# Shaping a minibinder for a WbuC family cupin

A phenylalanine on a short helix sits beside a stretch of strands rich in leucine and isoleucine. Together they form a largely greasy site on the target, a WbuC family cupin fold metalloprotein from Escherichia. The binder is a helical miniprotein of 91 residues. Every structure and every shift in binding described here is a computer prediction, not an observation.

Target sequence: MKDNLSFSKLISEAEINSRNRSHLNLHESFSDPIQKTLICCCSNTYIPPHYHKFAHQSELFIRLKGCFSLLIFSVDGVLTRRITIDEENPLYEIKPGVIHTVVALDRHNILLEIKRGPYVESEAKNFPDWVTLENSDNQLDLERLRTLKVGDKLS

Starting binder: MRLFRLSRRARRFRRRYRRELRRMDRAERREAYARILESLLRRSRRSDDEEEIAEFVAVFLELVLEFGLSGLDPGQKRFFARFIRRLFRDR

A model of the two together, with the target as the first chain:
């Protein structure tokens, strides 16, 4: 197998990336028709809450390294669930249209994201109006996600 | 290879288990997933063709996405995640 799938390389790329993350599509290892993406996050990675408008099928999140907090929101920005994805609970299914994000908890974390549906049309992320989009300084936004409790609104 | 998508063996695997899973309820799917996971493990031990194994893993992920993750208990989830991780060696 050609090994462009090294965790060490993916981690190194995330550490120098301006958004503190890296991605690798596994097209050659897991051929179509399913999208398969490795996502490496550092402890300072901010991923805005989002949903996929055209996905009519579930997403699978599979933890391969580290630990994530999966946050699920209502349409008006209330945190409805906070789920730890780690070695003991490494797989989680996200239903279509569910507003979610992940917060990486360890220094280096790797998640495999699996999606089914029209290959190209399901790529776009949609952001609710109450979401702070990614910018050059999201440390306060990340800290808010880290501390938000179930039932609180992400204002 | 990408032009043909999946090998003939992987397509047969997909057709067989998709047909079975479609007829099953949640409890029955849990048992079916256990059998599929064992089959993947046996294939990975006997095969030097990592690309073919990845095809079978991809098919299983497709089936779980189609029929739901709820058929896997926590131990099976941990086993599967560790199995997938082994395909991503750091060398």
């Amino acid at each position: 197998m050609k090994d462009n799938l090294s965790f060490s390389k993916l981690i190194s790329e995330a550490e120098i990336n301006s958004r503190n993350r890296s991605h690798l599509n596994l097209h050659e290892s897991f051929s179509d028709p399913i999208q398969k993406t490795l996502i490496c996050c550092c402890s300072n990675t901010y991923i805005p809450p989002h949903y996929h408008k055209f996905a009519h099928q579930s997403e699978l999140f599979i933890r391969l390294k580290g630990c994530f907090s999966l946050l699920i929101f209502s349409v008006d920005g209330v945190l409805t669930r906070r789920i730890t994805i780690d070695e003991e609970n490494p797989l989680y299914e996200i239903k279509p249209g569910v507003i979610h994000t992940v917060v990486a908890l360890d220094r280096h974390n790797i998640l495999l994201e699996i999606k089914r549906g029209p290959y190209v049309e399901s790529e776009a992320k949609n952001f609710p109006d109450w979401v702070t989009l990614e910018n050059s300084d999201n440390q306060l936004d990340l800290e808010r996600l880290r501390t938000l409790k179930v039932g609180d609104k992400l204002s | 290879m990408r032009l043909f998508r999946l090998s003939r063996r992987a397509r047969r695997f997909r057709r067989r288990y998709r047909r079975e899973l479609r007829r099953m309820d949640r409890a029955e799917r849990r048992e079916a997933y256990a059998r599929i996971l064992e089959s993947l493990l046996r294939r990975s031990r006997r095969s030097d063709d990592e690309e073919e194994i990845a095809e079978f893993v991809a098919v299983f992920l497709e089936l779980v996405l189609e029929f739901g993750l709820s058929g896997l208990d926590p131990g099976q989830k941990r086993f599967f995640a560790r199995f997938i991780r082994r395909l991503f060696r750091d060398r």

At the outset, the binder's third helix lies against target I34, L60 and I114, while its fourth reaches target F7, L64, P90 and L91. Each mutant is made from the current lead, the best design so far, and compared with it. Changed positions always belong to the binder.

1. L to R at position 3 and L to Y at position 65 give a mutant superior to the start by the score. Y65 keeps the leucine's contacts, adds target I34, and hydrogen bonds to the backbone of target S58 and R116. R3 only grazes target E28, while binder E62 gains a salt bridge to target K36. Tyrosine's mix of ring and hydroxyl is a plausible cause, though not an isolated one. Both changes carry forward.

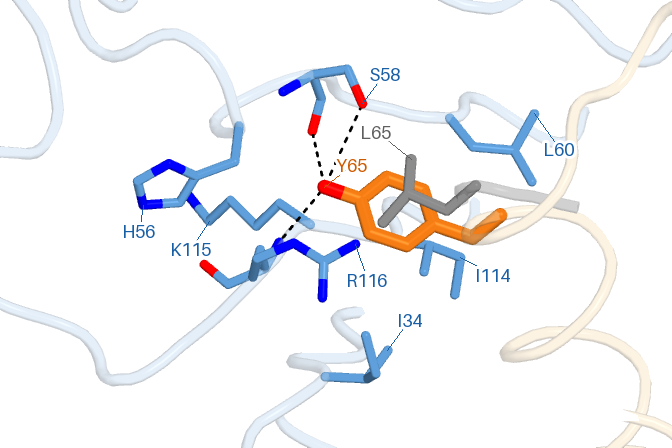
L to Y at position 65, with the old side chain gray, the new one orange, and target residues including S58, I114 and R116 blue. Dashes in these pictures mark polar contacts in a single prediction; the text counts only contacts that most of the models share.

2. With E to M at position 62 and R to Q at position 91, the score is far inferior. Neutral methionine loses the salt bridge to target K36 and the packing against target I34. Q91 trades a hydrogen bond to target S6 for contact with F7, and the binder shifts position. The lead stands.

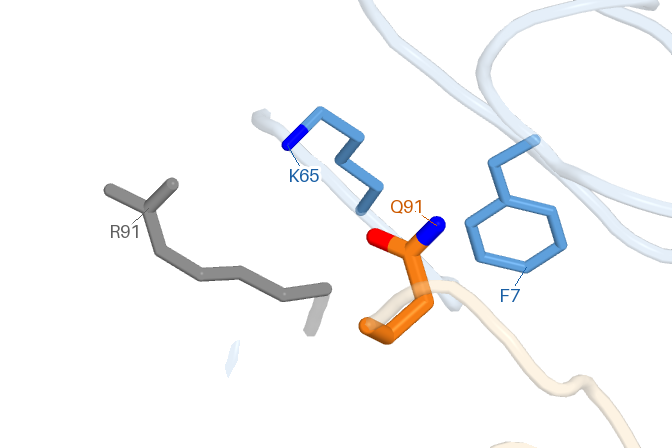
R to Q at position 91 near target F7 and K65, with the old binder overlaid on the new pose.

3. A to G at position 54 plus R to N at position 85 is also far inferior. R85 rests on target F7 and L64 and hydrogen bonds to the L64 backbone, whereas the shorter asparagine just brushes target R63 and L64 in a shifted pose. Position 54 has no lasting contact, but glycine may loosen its helix.

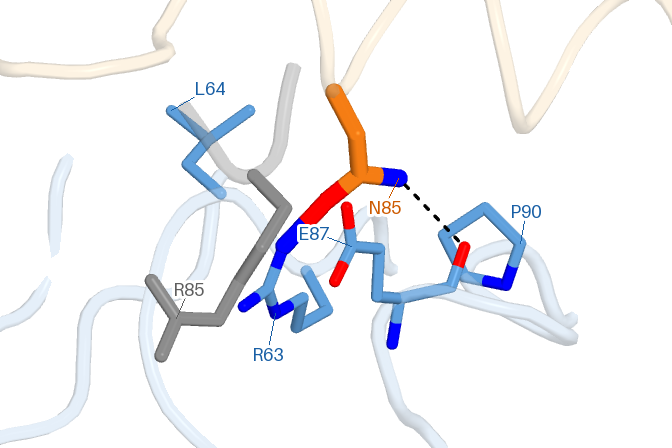
R to N at position 85 near target R63 and L64, with the old binder overlaid on the new pose.

4. Pairing E to M at position 62 with L to K at position 72 proves far inferior by the score. The mutant cannot be placed reliably on the target. L72 has only a glancing contact with target L91 in the lead, so suspicion falls again on losing the E62 salt bridge.

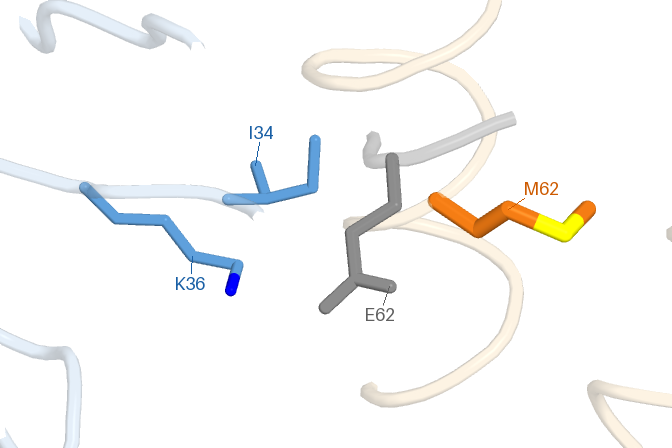
E to M at position 62, overlaid on the earlier pose beside target I34 and K36.

5. The mutant with A to I at position 58 and L to Q at position 61 scores as far inferior, with no dependable binding geometry. In the lead, L61 lies against target I62 and I114, where a polar amide probably fits poorly. A58 only skims target K36.

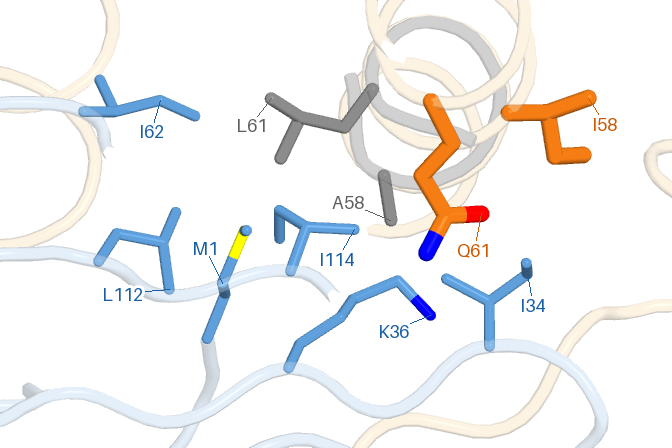
L to Q at position 61 and A to I at position 58, overlaid on the earlier pose near target K36, I62 and I114.

6. L to K at position 63 and R to D at position 85 yield a far inferior score and an uncertain placement. Aspartate would put a short, charged group where R85 meets the nonpolar target F7 and L64. L63 has no steady target contact, so lysine there may instead disturb the binder's own fold.

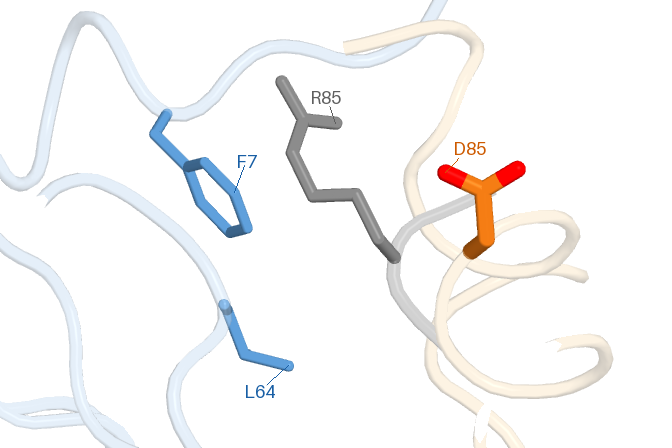
R to D at position 85 beside target F7 and L64.

7. Combining R to E at position 85 with R to G at position 89 is far inferior too, and no trustworthy pose emerges. In the lead, R89 pairs its backbone with those of target L5 and F7. Flexible glycine could unsettle that pairing, and glutamate may suit the greasy patch at target L64 poorly.

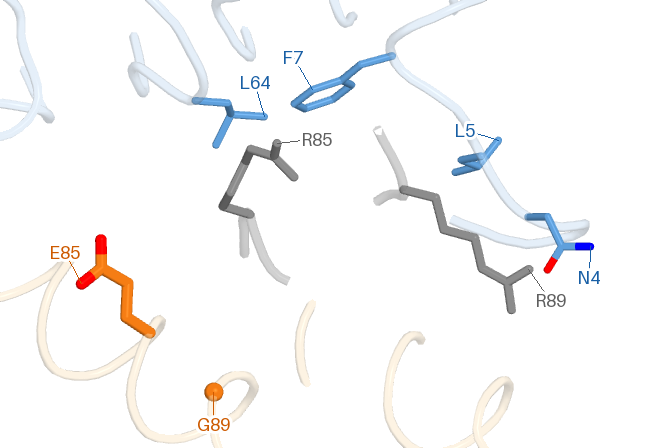
R to G at position 89 and R to E at position 85, overlaid on the earlier pose near target L5, F7 and L64.

8. R to K at position 3 with I to K at position 84 is far inferior by the score, and its pose is unresolved. The first change keeps its charge near target E28. The second replaces a hydrocarbon nestled against target I62 and L64, and burying a charge there is the likelier cost.

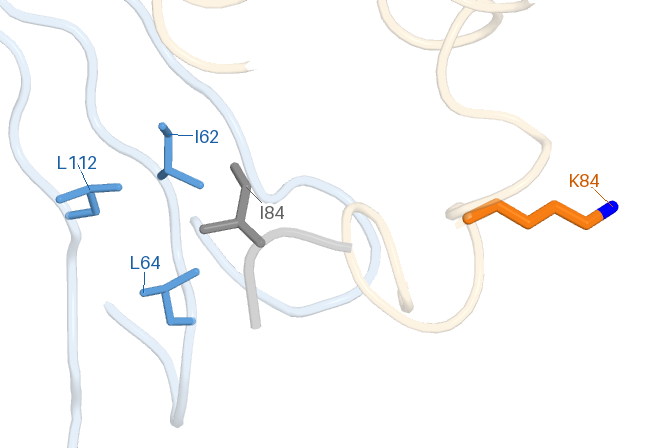
I to K at position 84, overlaid on the earlier pose among target I62, L64 and L112.

9. For E to D at position 51 and Y to F at position 65, the score is inferior. F65 touches the same target residues as tyrosine but has no hydroxyl, and the hydrogen bond to the target S58 backbone disappears. This suggests the hydroxyl matters, although the E62 salt bridge also goes, and D51 gives up target K2 for a faint touch on M1.

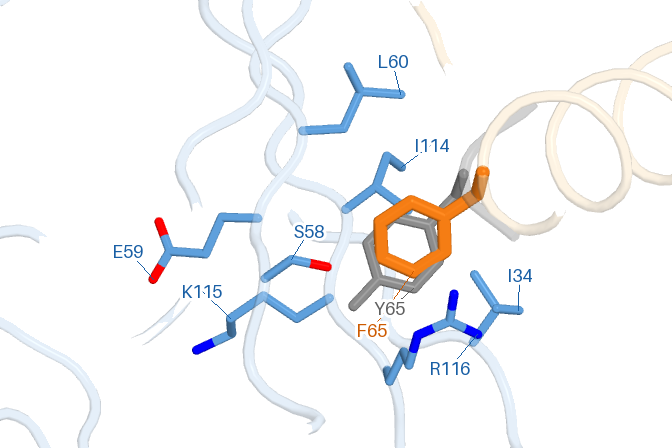
Y to F at position 65 among target S58, L60, I114 and R116.

10. A to E at position 58 and R to Y at position 85 leave the score about level. Y85 still covers target F7 and L64 without arginine's hydrogen bond, hinting that nonpolar contact is what counts here. E58, like the alanine, scarcely reaches target K36. Neither change is kept.

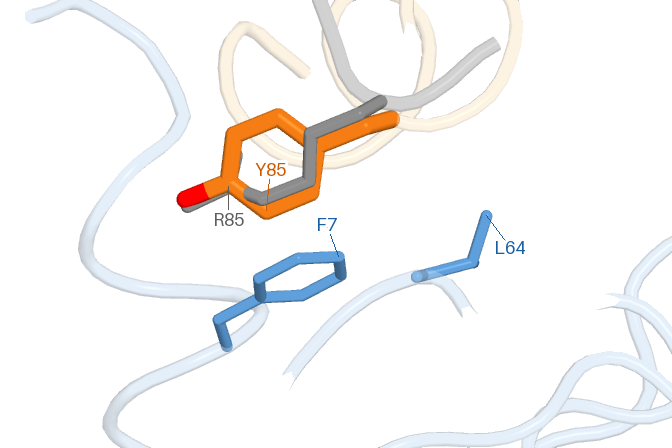
R to Y at position 85 beside target F7 and L64.

11. Changing R to K at position 3 and D to H at position 90 makes a far inferior mutant. K3 settles against target E28, but H90 loses the backbone pairing with target S8, and binder R89 loses its pairing with target L5. A frayed binder tail may be responsible.

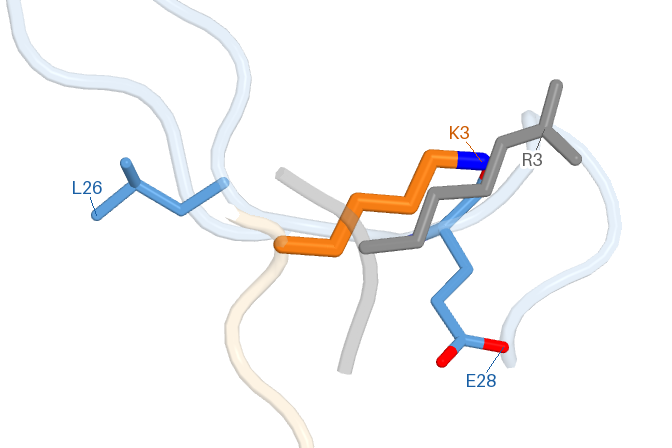
R to K at position 3 near target L26 and E28.

12. A to M at position 54 together with A to Q at position 81 ranks as far inferior, with no reliable placement. A81 sits directly against target P90, where there may be little room for glutamine. A54 has no steady contact, so the interface says little about the methionine.

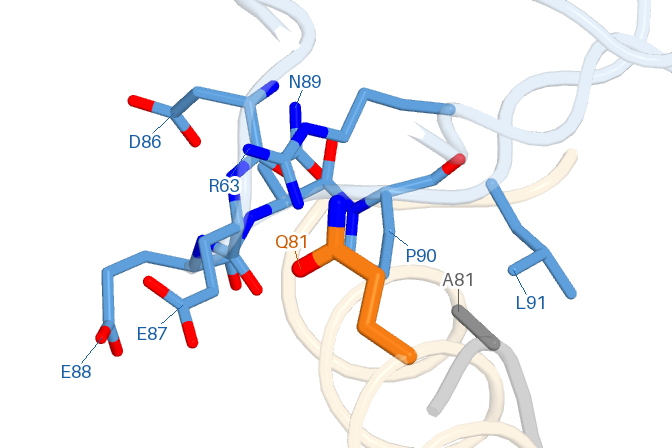
A to Q at position 81, overlaid on the earlier pose near target E88, P90 and L91.

13. L to P at position 69 and R to Q at position 91 produce a superior score. P69 retains target L60, L91 and E93 but drops Y92, while Q91 loses the hydrogen bond to target S6. These contacts do not explain the gain, though proline may stiffen its loop in a useful shape. This mutant becomes the current lead, and its tolerance of Q91 points to M62 as the trouble in mutant 2.

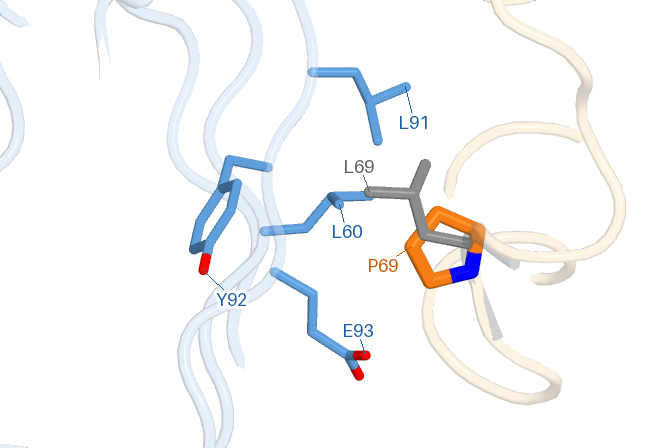
L to P at position 69 beside target L60, L91, Y92 and E93.

14. By the score, R to L at position 3 with K to W at position 77 is far inferior. Its binding geometry is uncertain. In the lead, R3 lies against target H27 and E28, and K77 against target L91. Lost charge near E28 or crowding by the bulky tryptophan could each contribute.

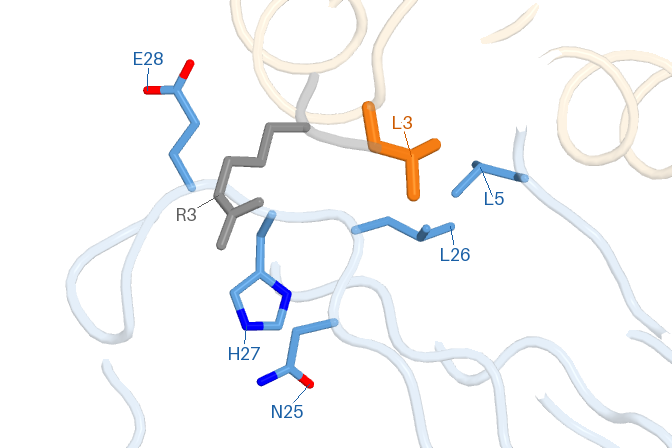
R to L at position 3, overlaid on the earlier pose near target H27 and E28.

15. Two charge reversals, E to R at position 51 and R to E at position 89, give an inferior score. R51 lets go of target M1. E89 touches target F7 but no longer pairs with the L5 and F7 backbone, and binder D90 loses its pairing with target S8. The tail again appears sensitive.

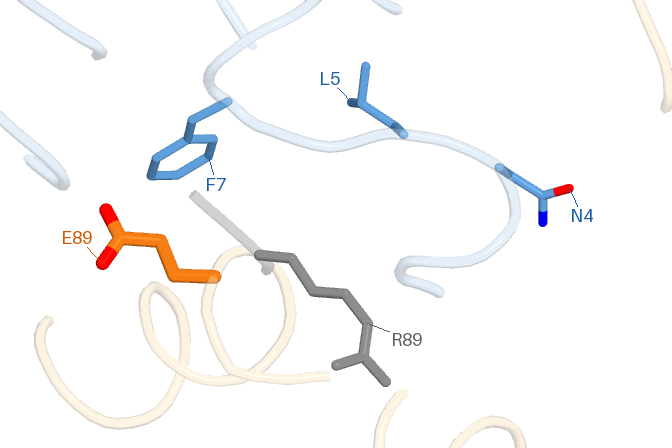
R to E at position 89 near target N4, L5 and F7.

16. Y to L at position 17 plus R to A at position 85 comes out superior by the score. Position 17 has no steady target contact in either form, and A85 still meets target F7 and L64. Nearby, binder F88 gains a backbone pairing with target F7, and binder D90 hydrogen bonds to target S6 and S8. Small, helix-friendly alanine may let the tail settle, though L17 could act through the fold. Both changes join the current lead.

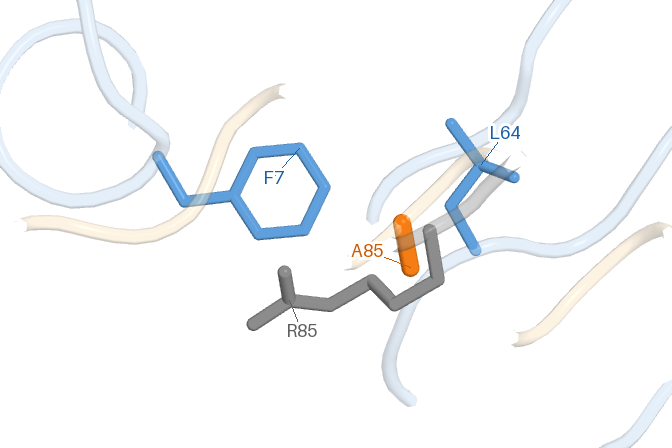
R to A at position 85 beside target F7 and L64.

17. With Y to A at position 65 and A to Q at position 85, the mutant is far inferior. Of the tyrosine's broad footprint, A65 retains only target I114, and the hydrogen bonds vanish, probably the main cost. Q85 hydrogen bonds to the target L64 backbone but leaves target F7, which also loses its pairing with binder F88.

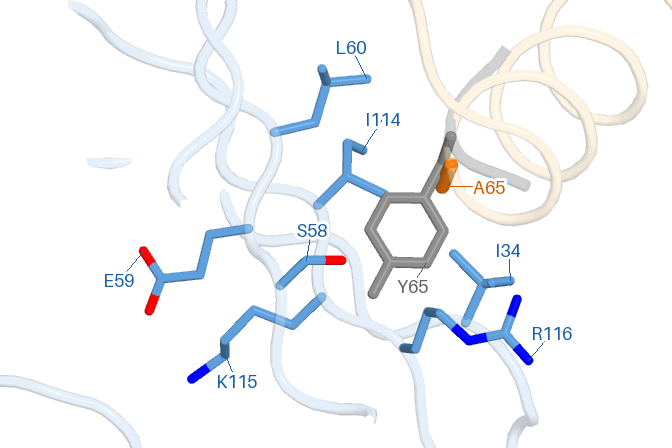
Y to A at position 65 among target I34, S58, L60, I114 and R116.

The best design is mutant 16, far superior to the start by the score and with a confidently predicted interface. It carries R3, L17, Y65, P69, A85 and Q91.

Final binder: MRRFRLSRRARRFRRRLRRELRRMDRAERREAYARILESLLRRSRRSDDEEEIAEFVAVFLELVYEFGPSGLDPGQKRFFARFIARLFRDQ

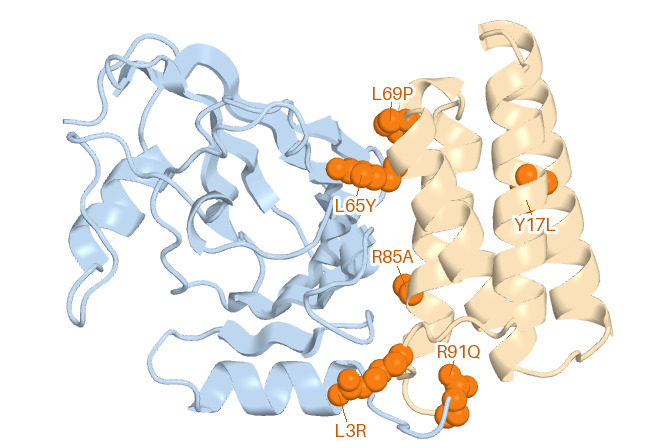
The final complex, with the target pale blue, the binder pale orange, and side chains that differ from the start as orange spheres.

The predictions favor a binder that covers the target's greasy strands and makes polar contacts around their rim. On the third helix, that means tyrosine at 65, whose ring meets target L60 and I114 and whose hydroxyl can reach the target backbone, along with glutamate at 62 opposite target K36. Nonpolar residues at binder positions 61, 84 and 88 supply the central packing. Alanine suits 81 against target P90, and also 85 against target F7 and L64, where arginine and tyrosine are tolerated. Proline fits the loop at 69, arginine stays at 3 in every improved design, and a tail with F88, R89 and D90 is favored along target S6 to S8.

The predictions argue against removing the charge at 62, trimming the tyrosine at 65, placing polar side chains at 61 or 84, enlarging 81, putting acids or amides at 85, and disrupting the tail's hydrogen bonds. Because every mutant carries two changes, each of these preferences remains an inference.